# Design review: an antibody Fv against a Cyclophyllidea fatty-acid binding protein

The target is a cytosolic fatty-acid binding proteins domain-containing protein from Cyclophyllidea.

Target sequence (residues unprefixed): MDGFLGTWKMVSSEGFDQVMIRLGVDYLTRKTGNAIKPVIKIERHPDLPDTFTLQTINTFRSTLVQFKLGEPFLETTVDGRKVKTVITLEKSEHGGSWILRQCQVGDKVADIERRLVGSNEMHVVRSQ

Starting Fv (heavy chain H:, light chain L:, each numbered sequentially): VH: QVQLQESGPGLVAPSQSLSITCTVSGFSLTSYFVNWVRQPPGKGLEWLGMIDTDGGTYYNSALKSRLSISKDNSKSQVFLKMNSLHTDDTARYYCARLDVDYFDYWGQGTTLTVSS VL: DIVLTQSPASLSASVGETVTITCRASGNINHVLAWYQQKQGKSPQLLVYYANTLEDGVPSRFSGSGSGTQYSLKINSLQPDDFGSYYCQHMEGGRSTFGGGTKLEIK

The two are predicted to dock like this:
């Protein structure tokens, strides 16, 4: 989880693939001039053990969820869908990297895979 | 480099209308929202309104009946109009670029004095 | 609409001191809060966004913190260049609001 913690801004999106960069690092610059792309903040809960927060933010609204890895919870996504979600931390098939997986089950199933590229880049793959 | 610059009339009589232009460079009005903020002499910042990339407008609820924001994407200009001016509208008027939720670039501001 | 209440409204401090400015929101704003510095006669400049993320080029002696409805800006080891006014700001529903400001003066 430690590598996924932080504030992340989407800098590119192509089909179902997204690249996000960590905010607050001196040598990184914001790569796009687009104010519409969402920001994601992933943190440890300050008071609850084994608990994390995932926040999604745009100009008009934000959502905040608390979760424990592997435990189901209910959320309303930033686009208004009501889903049952499980977030897990999994090793990739190659055994060297971690995948933060978010599975959302509502009218349709959405699967979101988050992978770190170095310490300051996160690649996001969505499937539905 | 990102730049915003305000221009306006400087002095206007009460009950008249204000028109201020924000000219931007270094970014596109189709990629960023632009906001208007004012500051009366010796006082704090007051948000006036915003125009989004598609031309949607959002206003301070207390001032909504008197405000109109518009833009011309091809000229890189955003316009603020305020009707029915009174002396309390005397302030420095800024335009600022919004990056999702915060203002990363500001113009230098232009002073409006409303006086008989 | 969310109302932001800053305290104190004014503050006197000496170079080298540490100061804390607070911003209280009328409802939960979930870290969507920015801090700005405004020196006399100048435009505001962004210091902190998303409650605790420092803007590029801002000295590390500035830090933001808080959650829910309570947020703070801390300035360690004040320098002469730090005197001026400070504002918090929140954006929600396409509308923004500012705190009333805090004037930081040299003692």
């Amino acid at each position: 989880m430690d590598g996924f913690l932080g504030t992340w801004k989407m800098v590119s999106s192509e089909g179902f693939d997204q690249v996000m960069i960590r905010l607050g690092v001196d040598y990184l610059t914001r790569k796009t001039g687009n104010a519409i792309k969402p920001v994601i903040k992933i943190e440890r809960h300050p008071d609850l053990p084994d608990t994390f927060t995932l926040q999604t933010i745009n100009t008009f609204r934000s959502t905040l969820v608390q979760f424990k890895l592997g435990e189901p919870f209910l959320e309303t996504t930033v686009d208004g869908r009501k889903v049952k979600t499980v977030i897990t931390l999994e090793k990739s098939e190659h055994g060297g990297s971690w995948i933060l997986r978010q599975c959302q089950v509502g009218d349709k199933v959405a699967d979101i895979e988050r992978r770190l590229v170095g310490s300051n880049e996160m690649h996001v793959v969505r499937s539905q | 480099q990102v730049q915003l610059q305000e221009s306006g009339p400087g002095l206007v009589a009460p009950s008249q209308s204000l028109s201020i232009t924000c000219t931007v460079s270094g970014f596109s009005l189709t990629s960023y929202f632009v906001n208007w903020v004012r500051q009366p002499p010796g006082k704090g910042l007051e948000w006036l309104g915003m125009i989004d990339t598609d031309g949607g407008t959002y206003y301070n609820s207390a001032l909504k009946s008197r405000l109109s924001i518009s833009k011309d994407n091809s000229k890189s200009q955003v316009f603020l109009k305020m009707n029915s001016l009174h002396t309390d509208d005397t302030a420095r008027y800024y335009c600022a670029r919004l990056d999702v939720d915060y203002f990363d670039y500001w113009g230098q501001g232009t002073t409006l004095t409303v006086s008989s | 609409d969310i109302v932001l209440t800053q305290s104190p409204a004014s503050l006197s401090a000496s170079v080298g001191e540490t100061v804390t400015i607070t911003c209280r929101a009328s409802g939960n704003i979930n870290h969507v809060l920015a801090w700005y510095q405004q020196k006399q006669g100048k435009s505001p400049q962004l210091l902190v966004y998303y409650a605790n993320t420092l803007e590029d080029g801002v000295p590390s002696r500035f830090s933001g913190s808080g959650s829910g409805t309570q947020y703070s800006l801390k300035i360690n080891s004040l320098q002469p260049d730090d005197f001026g006014s400070y504002y918090c700001q929140h954006m929600e529903g396409g509308r923004s609001t500012f705190g009333g400001g805090t004037k930081l003066e040299i003692k």

The structures and effects described here are computed predictions, plausible but unverified by measurement.

## Mutant 1: H:Y58D

H:Y58, in CDR-H2, rests against target F60. If aspartate is introduced here, binding is predicted to weaken sharply. The mutant has no reliable placement on the target, perhaps because a short, charged side chain cannot replace an aromatic partner for F60. The starting design remains the incumbent.

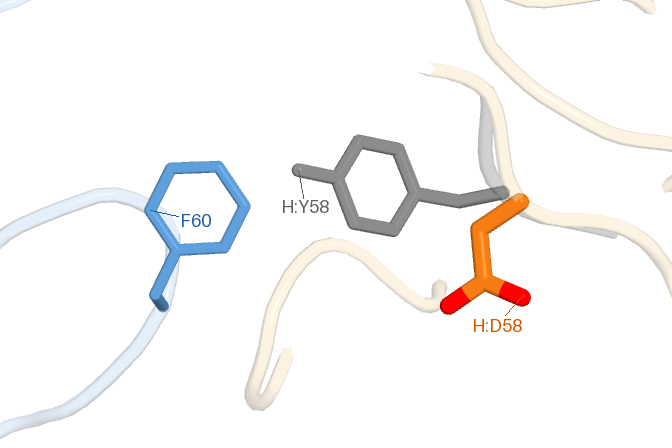
H:Y58D overlaid on the incumbent's pose near target F60, with the old side chain gray, the new one orange and the target blue. These views use one predicted model apiece and draw its polar contacts as dashes; the description keeps to bonds found in a majority of the models.

## Mutant 2: H:G56D

H:G56, also in CDR-H2, has no consistent target contact. Predicted affinity with H:G56D shows no real departure from the incumbent, which stays. The aspartate finds no partner either. Elsewhere, L:H31 loses contact with K41 and L:Y50 with L23, at little apparent cost.

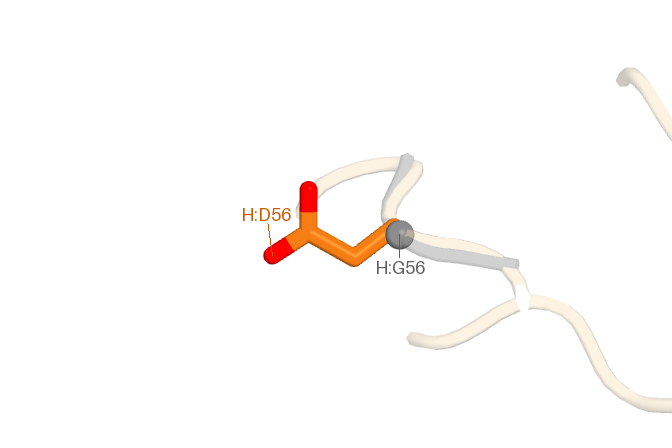
H:G56D, with no target residue close enough to show.

## Mutant 3: H:Y102H, L:N30L, L:G94D

H:Y102 in CDR-H3 grazes R30, and L:G94 in CDR-L3 grazes T59 and F60. L:N30 in CDR-L1 has a backbone hydrogen bond to Q55 and lies against L64. Together, the edits are predicted to be a major setback, and none is kept.

No dependable pose emerges. Aspartate may fit poorly in place of a flexible glycine beside hydrophobic F60, but the three effects cannot be separated.

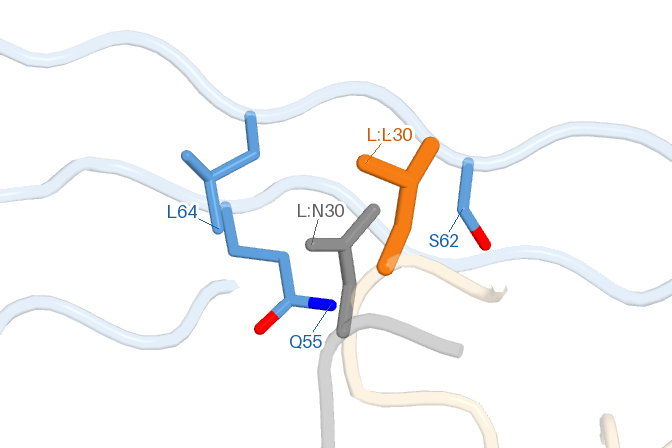
L:N30L with target Q55, S62 and L64.

## Mutant 4: H:F33H, L:Y49K, L:E55D

H:F33 in CDR-H1 contacts T59 and F60, framework L:Y49 touches L23, and L:E55 in CDR-L2 forms a salt bridge with R30. In this mutant, the binder's modelled hold is about unchanged, so the incumbent stands.

Histidine preserves both ring contacts, while L:K49 and L:D55 disengage. The two lost interactions therefore seem dispensable here.

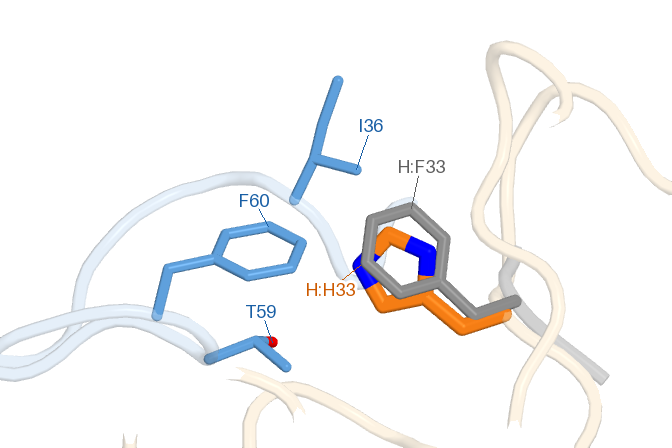
H:F33H with target I36, T59 and F60.

## Mutant 5: H:G56D, H:D101A, L:T53D

H:G56 has no partner, H:D101 in CDR-H3 skims I57, N58 and T59, and L:T53 in CDR-L2 leans on L23. If these edits are introduced, binding is predicted to improve. This mutant becomes the incumbent.

L:D53 forms a salt bridge with K41 and a hydrogen bond to T7. H:A101 makes no lasting contact, but neighboring H:V100 reaches I57, and H:Y32 gains a hydrogen bond to the N34 backbone. L:Y49 and L:Y50 leave L23, and L:H31 leaves K41. Since H:G56D alone is neutral, the gain plausibly comes from the new charge pair, the removal of an unpaired acid from the interface, or both.

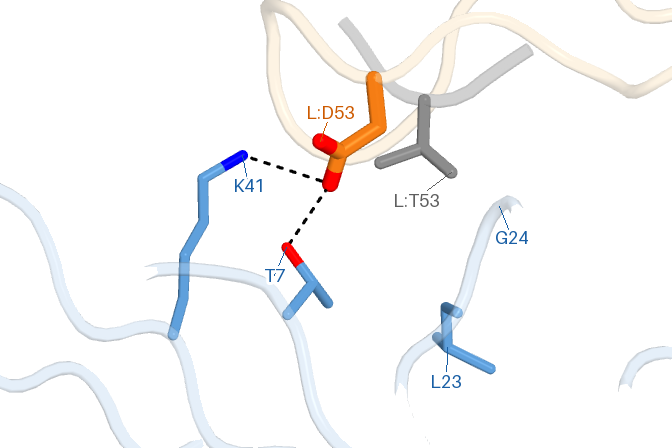
L:T53D with target T7, L23, G24 and K41.

## Mutant 6: H:S31D, L:N30L, L:H31K

H:S31 in CDR-H1 touches N34 and pairs backbones with A35. L:N30 contacts Q55 and L64, while L:H31 only brushes E43, Q55 and L64. Computed affinity for this combination is about level with the incumbent, which is retained.

L:K31 forms a salt bridge with E43 and touches Q55. L:L30 keeps the backbone bond and shifts toward S62 and T63. However, H:D31 loses the A35 bond and H:Y32 loosens from N34 and A35, so gains and losses may cancel.

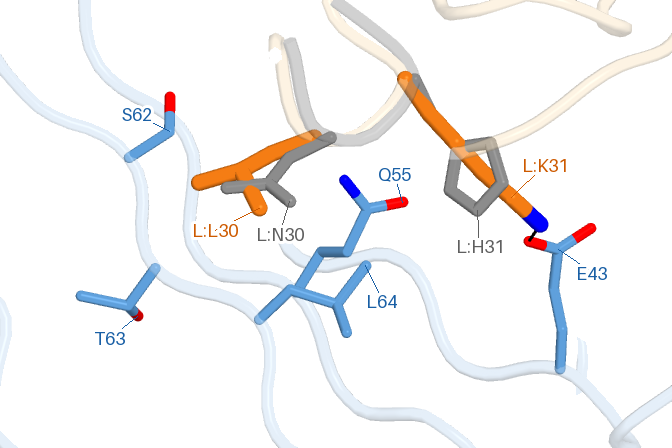
L:N30L and L:H31K with target E43, Q55, S62, T63 and L64.

## Mutant 7: L:M91K

L:M91 in CDR-L3 sits against T59. L:M91K is likely a setback for predicted binding and is dropped.

Lysine hydrogen-bonds to the T59 backbone, but H:M50 comes away from T59 and F60, and H:Y32 loses its N34 bond. The new bond probably cannot repay the cost of placing a charge amid largely nonpolar packing.

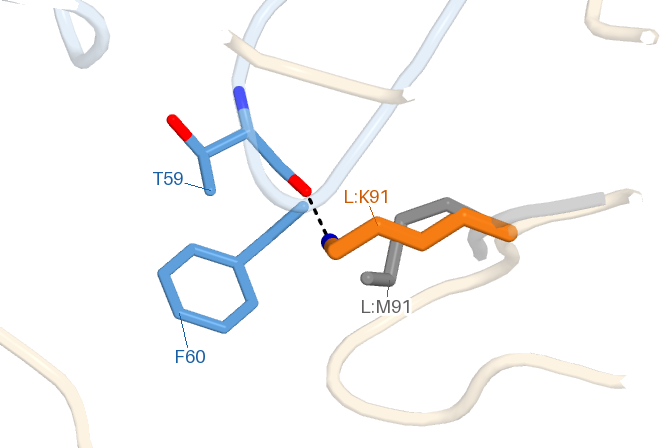
L:M91K with target T59 and F60.

## Mutant 8: H:S31D

H:S31, which contacts N34 and the A35 backbone, now changes alone. In the H:S31D mutant, the predicted hold is essentially unchanged, and the edit is not kept.

Aspartate hydrogen-bonds to N34, while the A35 pairing and the H:Y32 bond to N34 disappear. This looks like an even exchange of polar contacts.

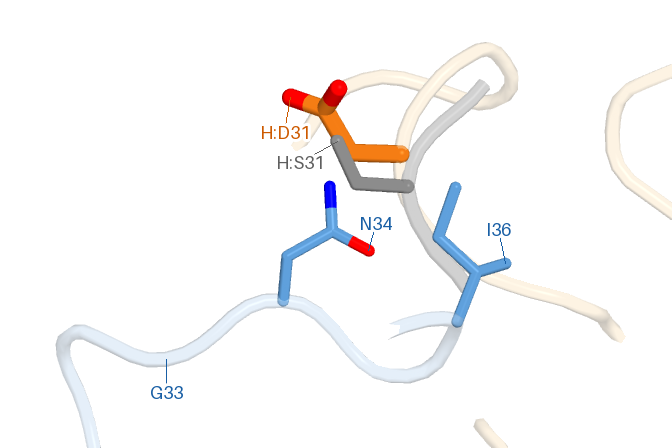
H:S31D with target G33, N34 and I36.

## Mutant 9: H:Y32H, L:V32L, L:M91L

H:Y32 in CDR-H1 lies along G33 to A35, hydrogen-bonding to the G33 and N34 backbone. L:V32 in CDR-L1 touches I57, and L:M91 touches T59. With these edits, binding is expected to stay about the same, leaving the incumbent in place.

Histidine retains the G33 bond and A35 contact, and each leucine keeps its predecessor's partner. These sites appear to tolerate similar chemistry. Added contacts, from H:Y105 to target K31 and from L:E55 to R30, bring no evident net benefit.

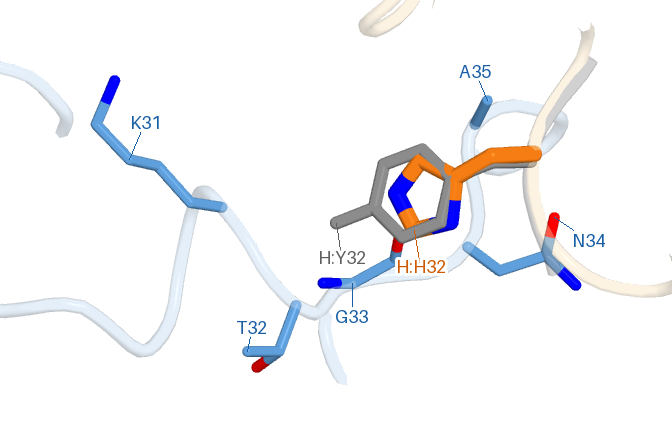
H:Y32H with target K31, T32, G33, N34 and A35.

## Mutant 10: H:Y102I, L:N30L, L:H31K

H:Y102 has no stable contact in the incumbent. L:N30 meets Q55 and L64, and L:H31 sits loosely by E43, Q55 and L64. Predicted affinity improves over the incumbent, and all three edits carry forward.

H:I102 packs against R30, L:L30 covers T63 and L64 while keeping the Q55 bond, and L:K31 pairs with E43 and touches L64. H:Y32 loses its N34 bond. Leucine suits the nonpolar L64 and lysine the acidic E43, yet that pair gives no net gain in mutant 6, which suggests that H:Y102I contributes.

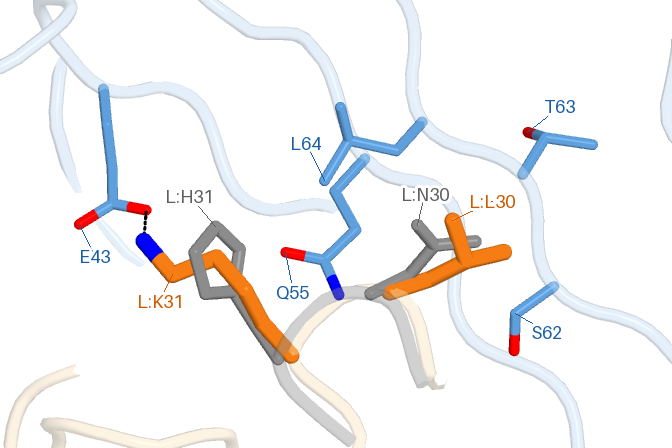
L:N30L and L:H31K beside target E43, Q55, S62, T63 and L64.

## Mutant 11: H:Y32A, L:K31T, L:Y50D

H:Y32 contacts G33 and A35, and L:K31 contacts E43 and L64. L:Y50 in CDR-L2 covers V39 and I57 and has a backbone hydrogen bond to K41. This set is predicted to be a large setback and is discarded.

L:D50 adds a salt bridge with K41 and a hydrogen bond to Q55, but leaves V39. L:T31 also bonds to Q55, E43 loses its links to both this position and L:N52, and H:A32 scarcely reaches A35. The new polar contacts apparently cannot replace two aromatic rings and the E43 pairing.

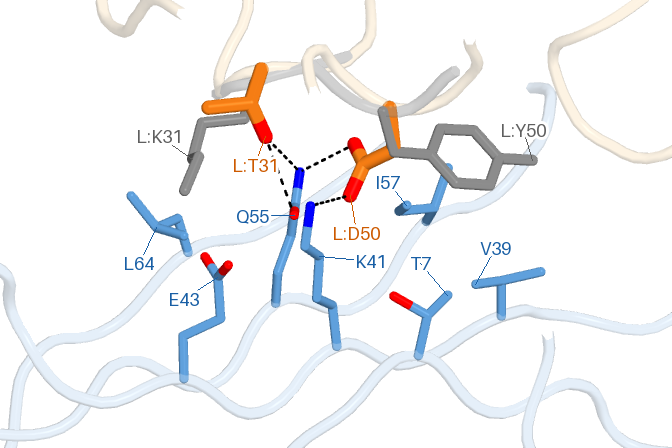
L:Y50D and L:K31T with target V39, K41, E43, Q55 and I57.

## Mutant 12: H:D52W, L:L30H, L:Y50R

H:D52 in CDR-H2 grazes F60, L:L30 meets Q55, T63 and L64, and L:Y50 meets V39, K41 and I57. In this mutant, the modelled hold is far weaker, so the incumbent stays.

The binding pose is too uncertain to assign contacts. Arginine could be repelled by K41, and tryptophan could crowd F60, but neither is tested alone.

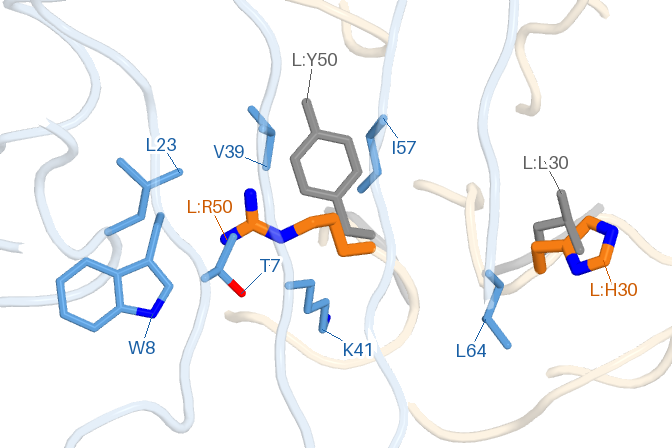
L:Y50R and L:L30H overlaid on the incumbent's pose, with target V39, K41, I57 and L64.

## Mutant 13: H:Y58R, L:L30P, L:Y49N

H:Y58 rests on F60, L:L30 on T63 and L64, and L:Y49 now on R30. If these edits are introduced, binding is predicted to weaken, and they are not kept.

Arginine hardly reaches F60, proline keeps only the backbone bond to Q55, and asparagine has no regular partner. Reduced packing across the three sites is the probable cause.

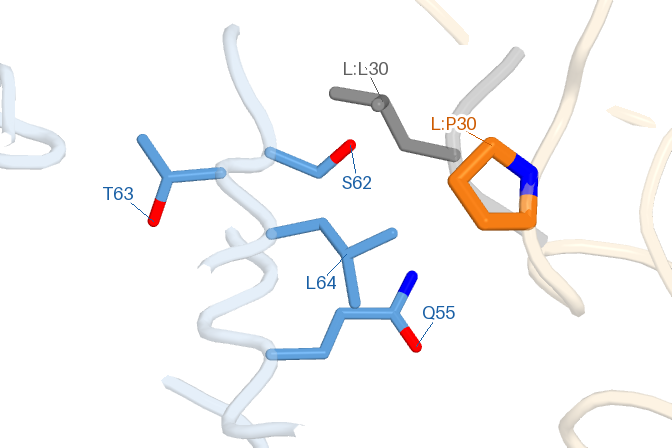
L:L30P with target Q55, S62, T63 and L64.

## Mutant 14: H:S31D

In this incumbent, H:S31 only pairs backbones with A35. Computed affinity with H:S31D barely moves, and serine stays.

Aspartate keeps that bond and adds contact with N34, consistent with a site that depends mainly on its backbone. This mutant differs from mutant 6 only by H:Y102I, further suggesting a role for that edit in the earlier gain.

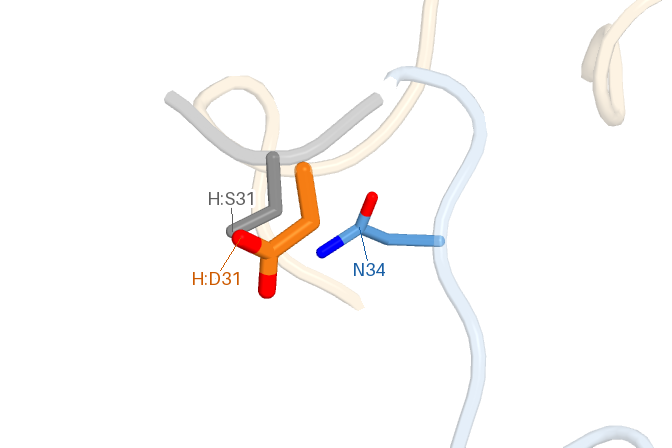
H:S31D with target N34.

## Mutant 15: L:A51T

L:A51 in CDR-L2 makes no sustained target contact. L:A51T is likely an improvement in predicted binding, and the mutant becomes the incumbent.

Threonine does not engage the target either, so contacts do not explain the gain. An effect on the shape of the loop carrying L:Y50, L:N52 and L:D53 is possible but speculative.

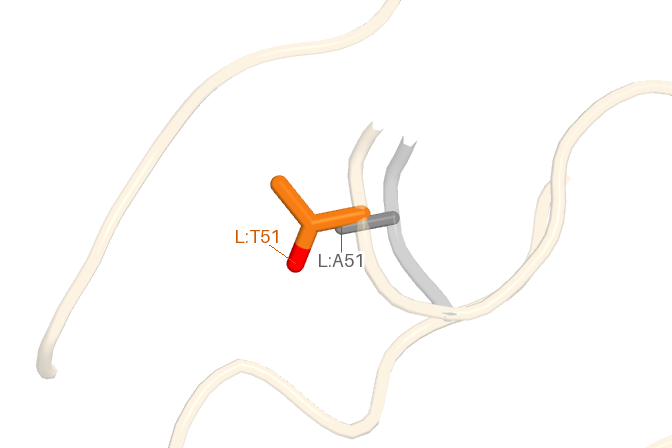
L:A51T, with no target residue near enough to draw.

## Mutant 16: H:Y58R, L:Y50S, L:D53F

H:Y58 contacts F60, L:Y50 covers V39 and I57, and L:D53 bonds to T7 and K41. In this mutant, the predicted hold is much weaker, and the incumbent is retained.

Serine keeps only the backbone bond to K41, and arginine merely grazes F60. Phenylalanine trades the polar bonds for contact with L23 and G24. H:M50 and H:L98 also leave T59, and L:N52 leaves E43. The new packing presumably falls well short of covering these combined losses.

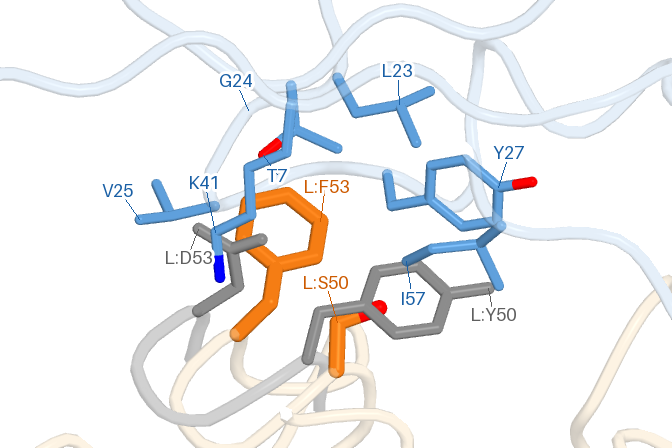
L:Y50S and L:D53F with target T7, L23, G24, K41 and I57.

## The resulting design

Mutant 15 is the best overall, with a confidently modelled interface and far better predicted binding than the start. It carries H:G56D, H:D101A, H:Y102I, L:N30L, L:H31K, L:A51T and L:T53D.

Final Fv: VH: QVQLQESGPGLVAPSQSLSITCTVSGFSLTSYFVNWVRQPPGKGLEWLGMIDTDGDTYYNSALKSRLSISKDNSKSQVFLKMNSLHTDDTARYYCARLDVAIFDYWGQGTTLTVSS VL: DIVLTQSPASLSASVGETVTITCRASGNILKVLAWYQQKQGKSPQLLVYYTNDLEDGVPSRFSGSGSGTQYSLKINSLQPDDFGSYYCQHMEGGRSTFGGGTKLEIK

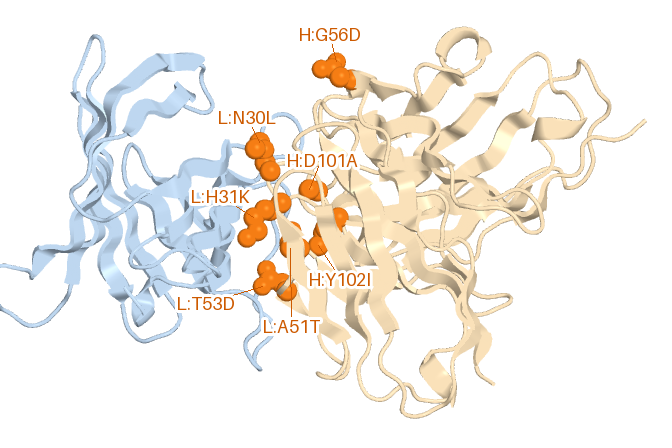
The final complex, with the target pale blue, the binder pale orange and the side chains that differ from the start as orange spheres.

## What this target wants

The predictions favor aromatic and nonpolar cover over two patches. Target T59 and F60 are enclosed by H:F33, H:M50, H:Y58, H:L98 and L:M91, with backbone bonds from H:V100, L:G93 and L:G94. Target V39 and I57 take L:Y50 and H:V100, with L:V32 also on I57. Histidine appears tolerated at H:32 and H:33, as does leucine at L:32 and L:91.

Around these patches, the favored design matches charges: L:D53 with K41, L:K31 with E43, H:D99 with K9, and H:D104 and the seemingly replaceable L:E55 with R30. Alanine at H:101, isoleucine at H:102 and leucine at L:30 belong to favorable combinations, while threonine at L:51 helps as a single edit.

The predictions argue against charged replacements beside T59 and F60, as H:Y58D and L:M91K each show. They also favor keeping the L:Y50 ring, since every mutant lacking it fares far worse, although each carries other edits too.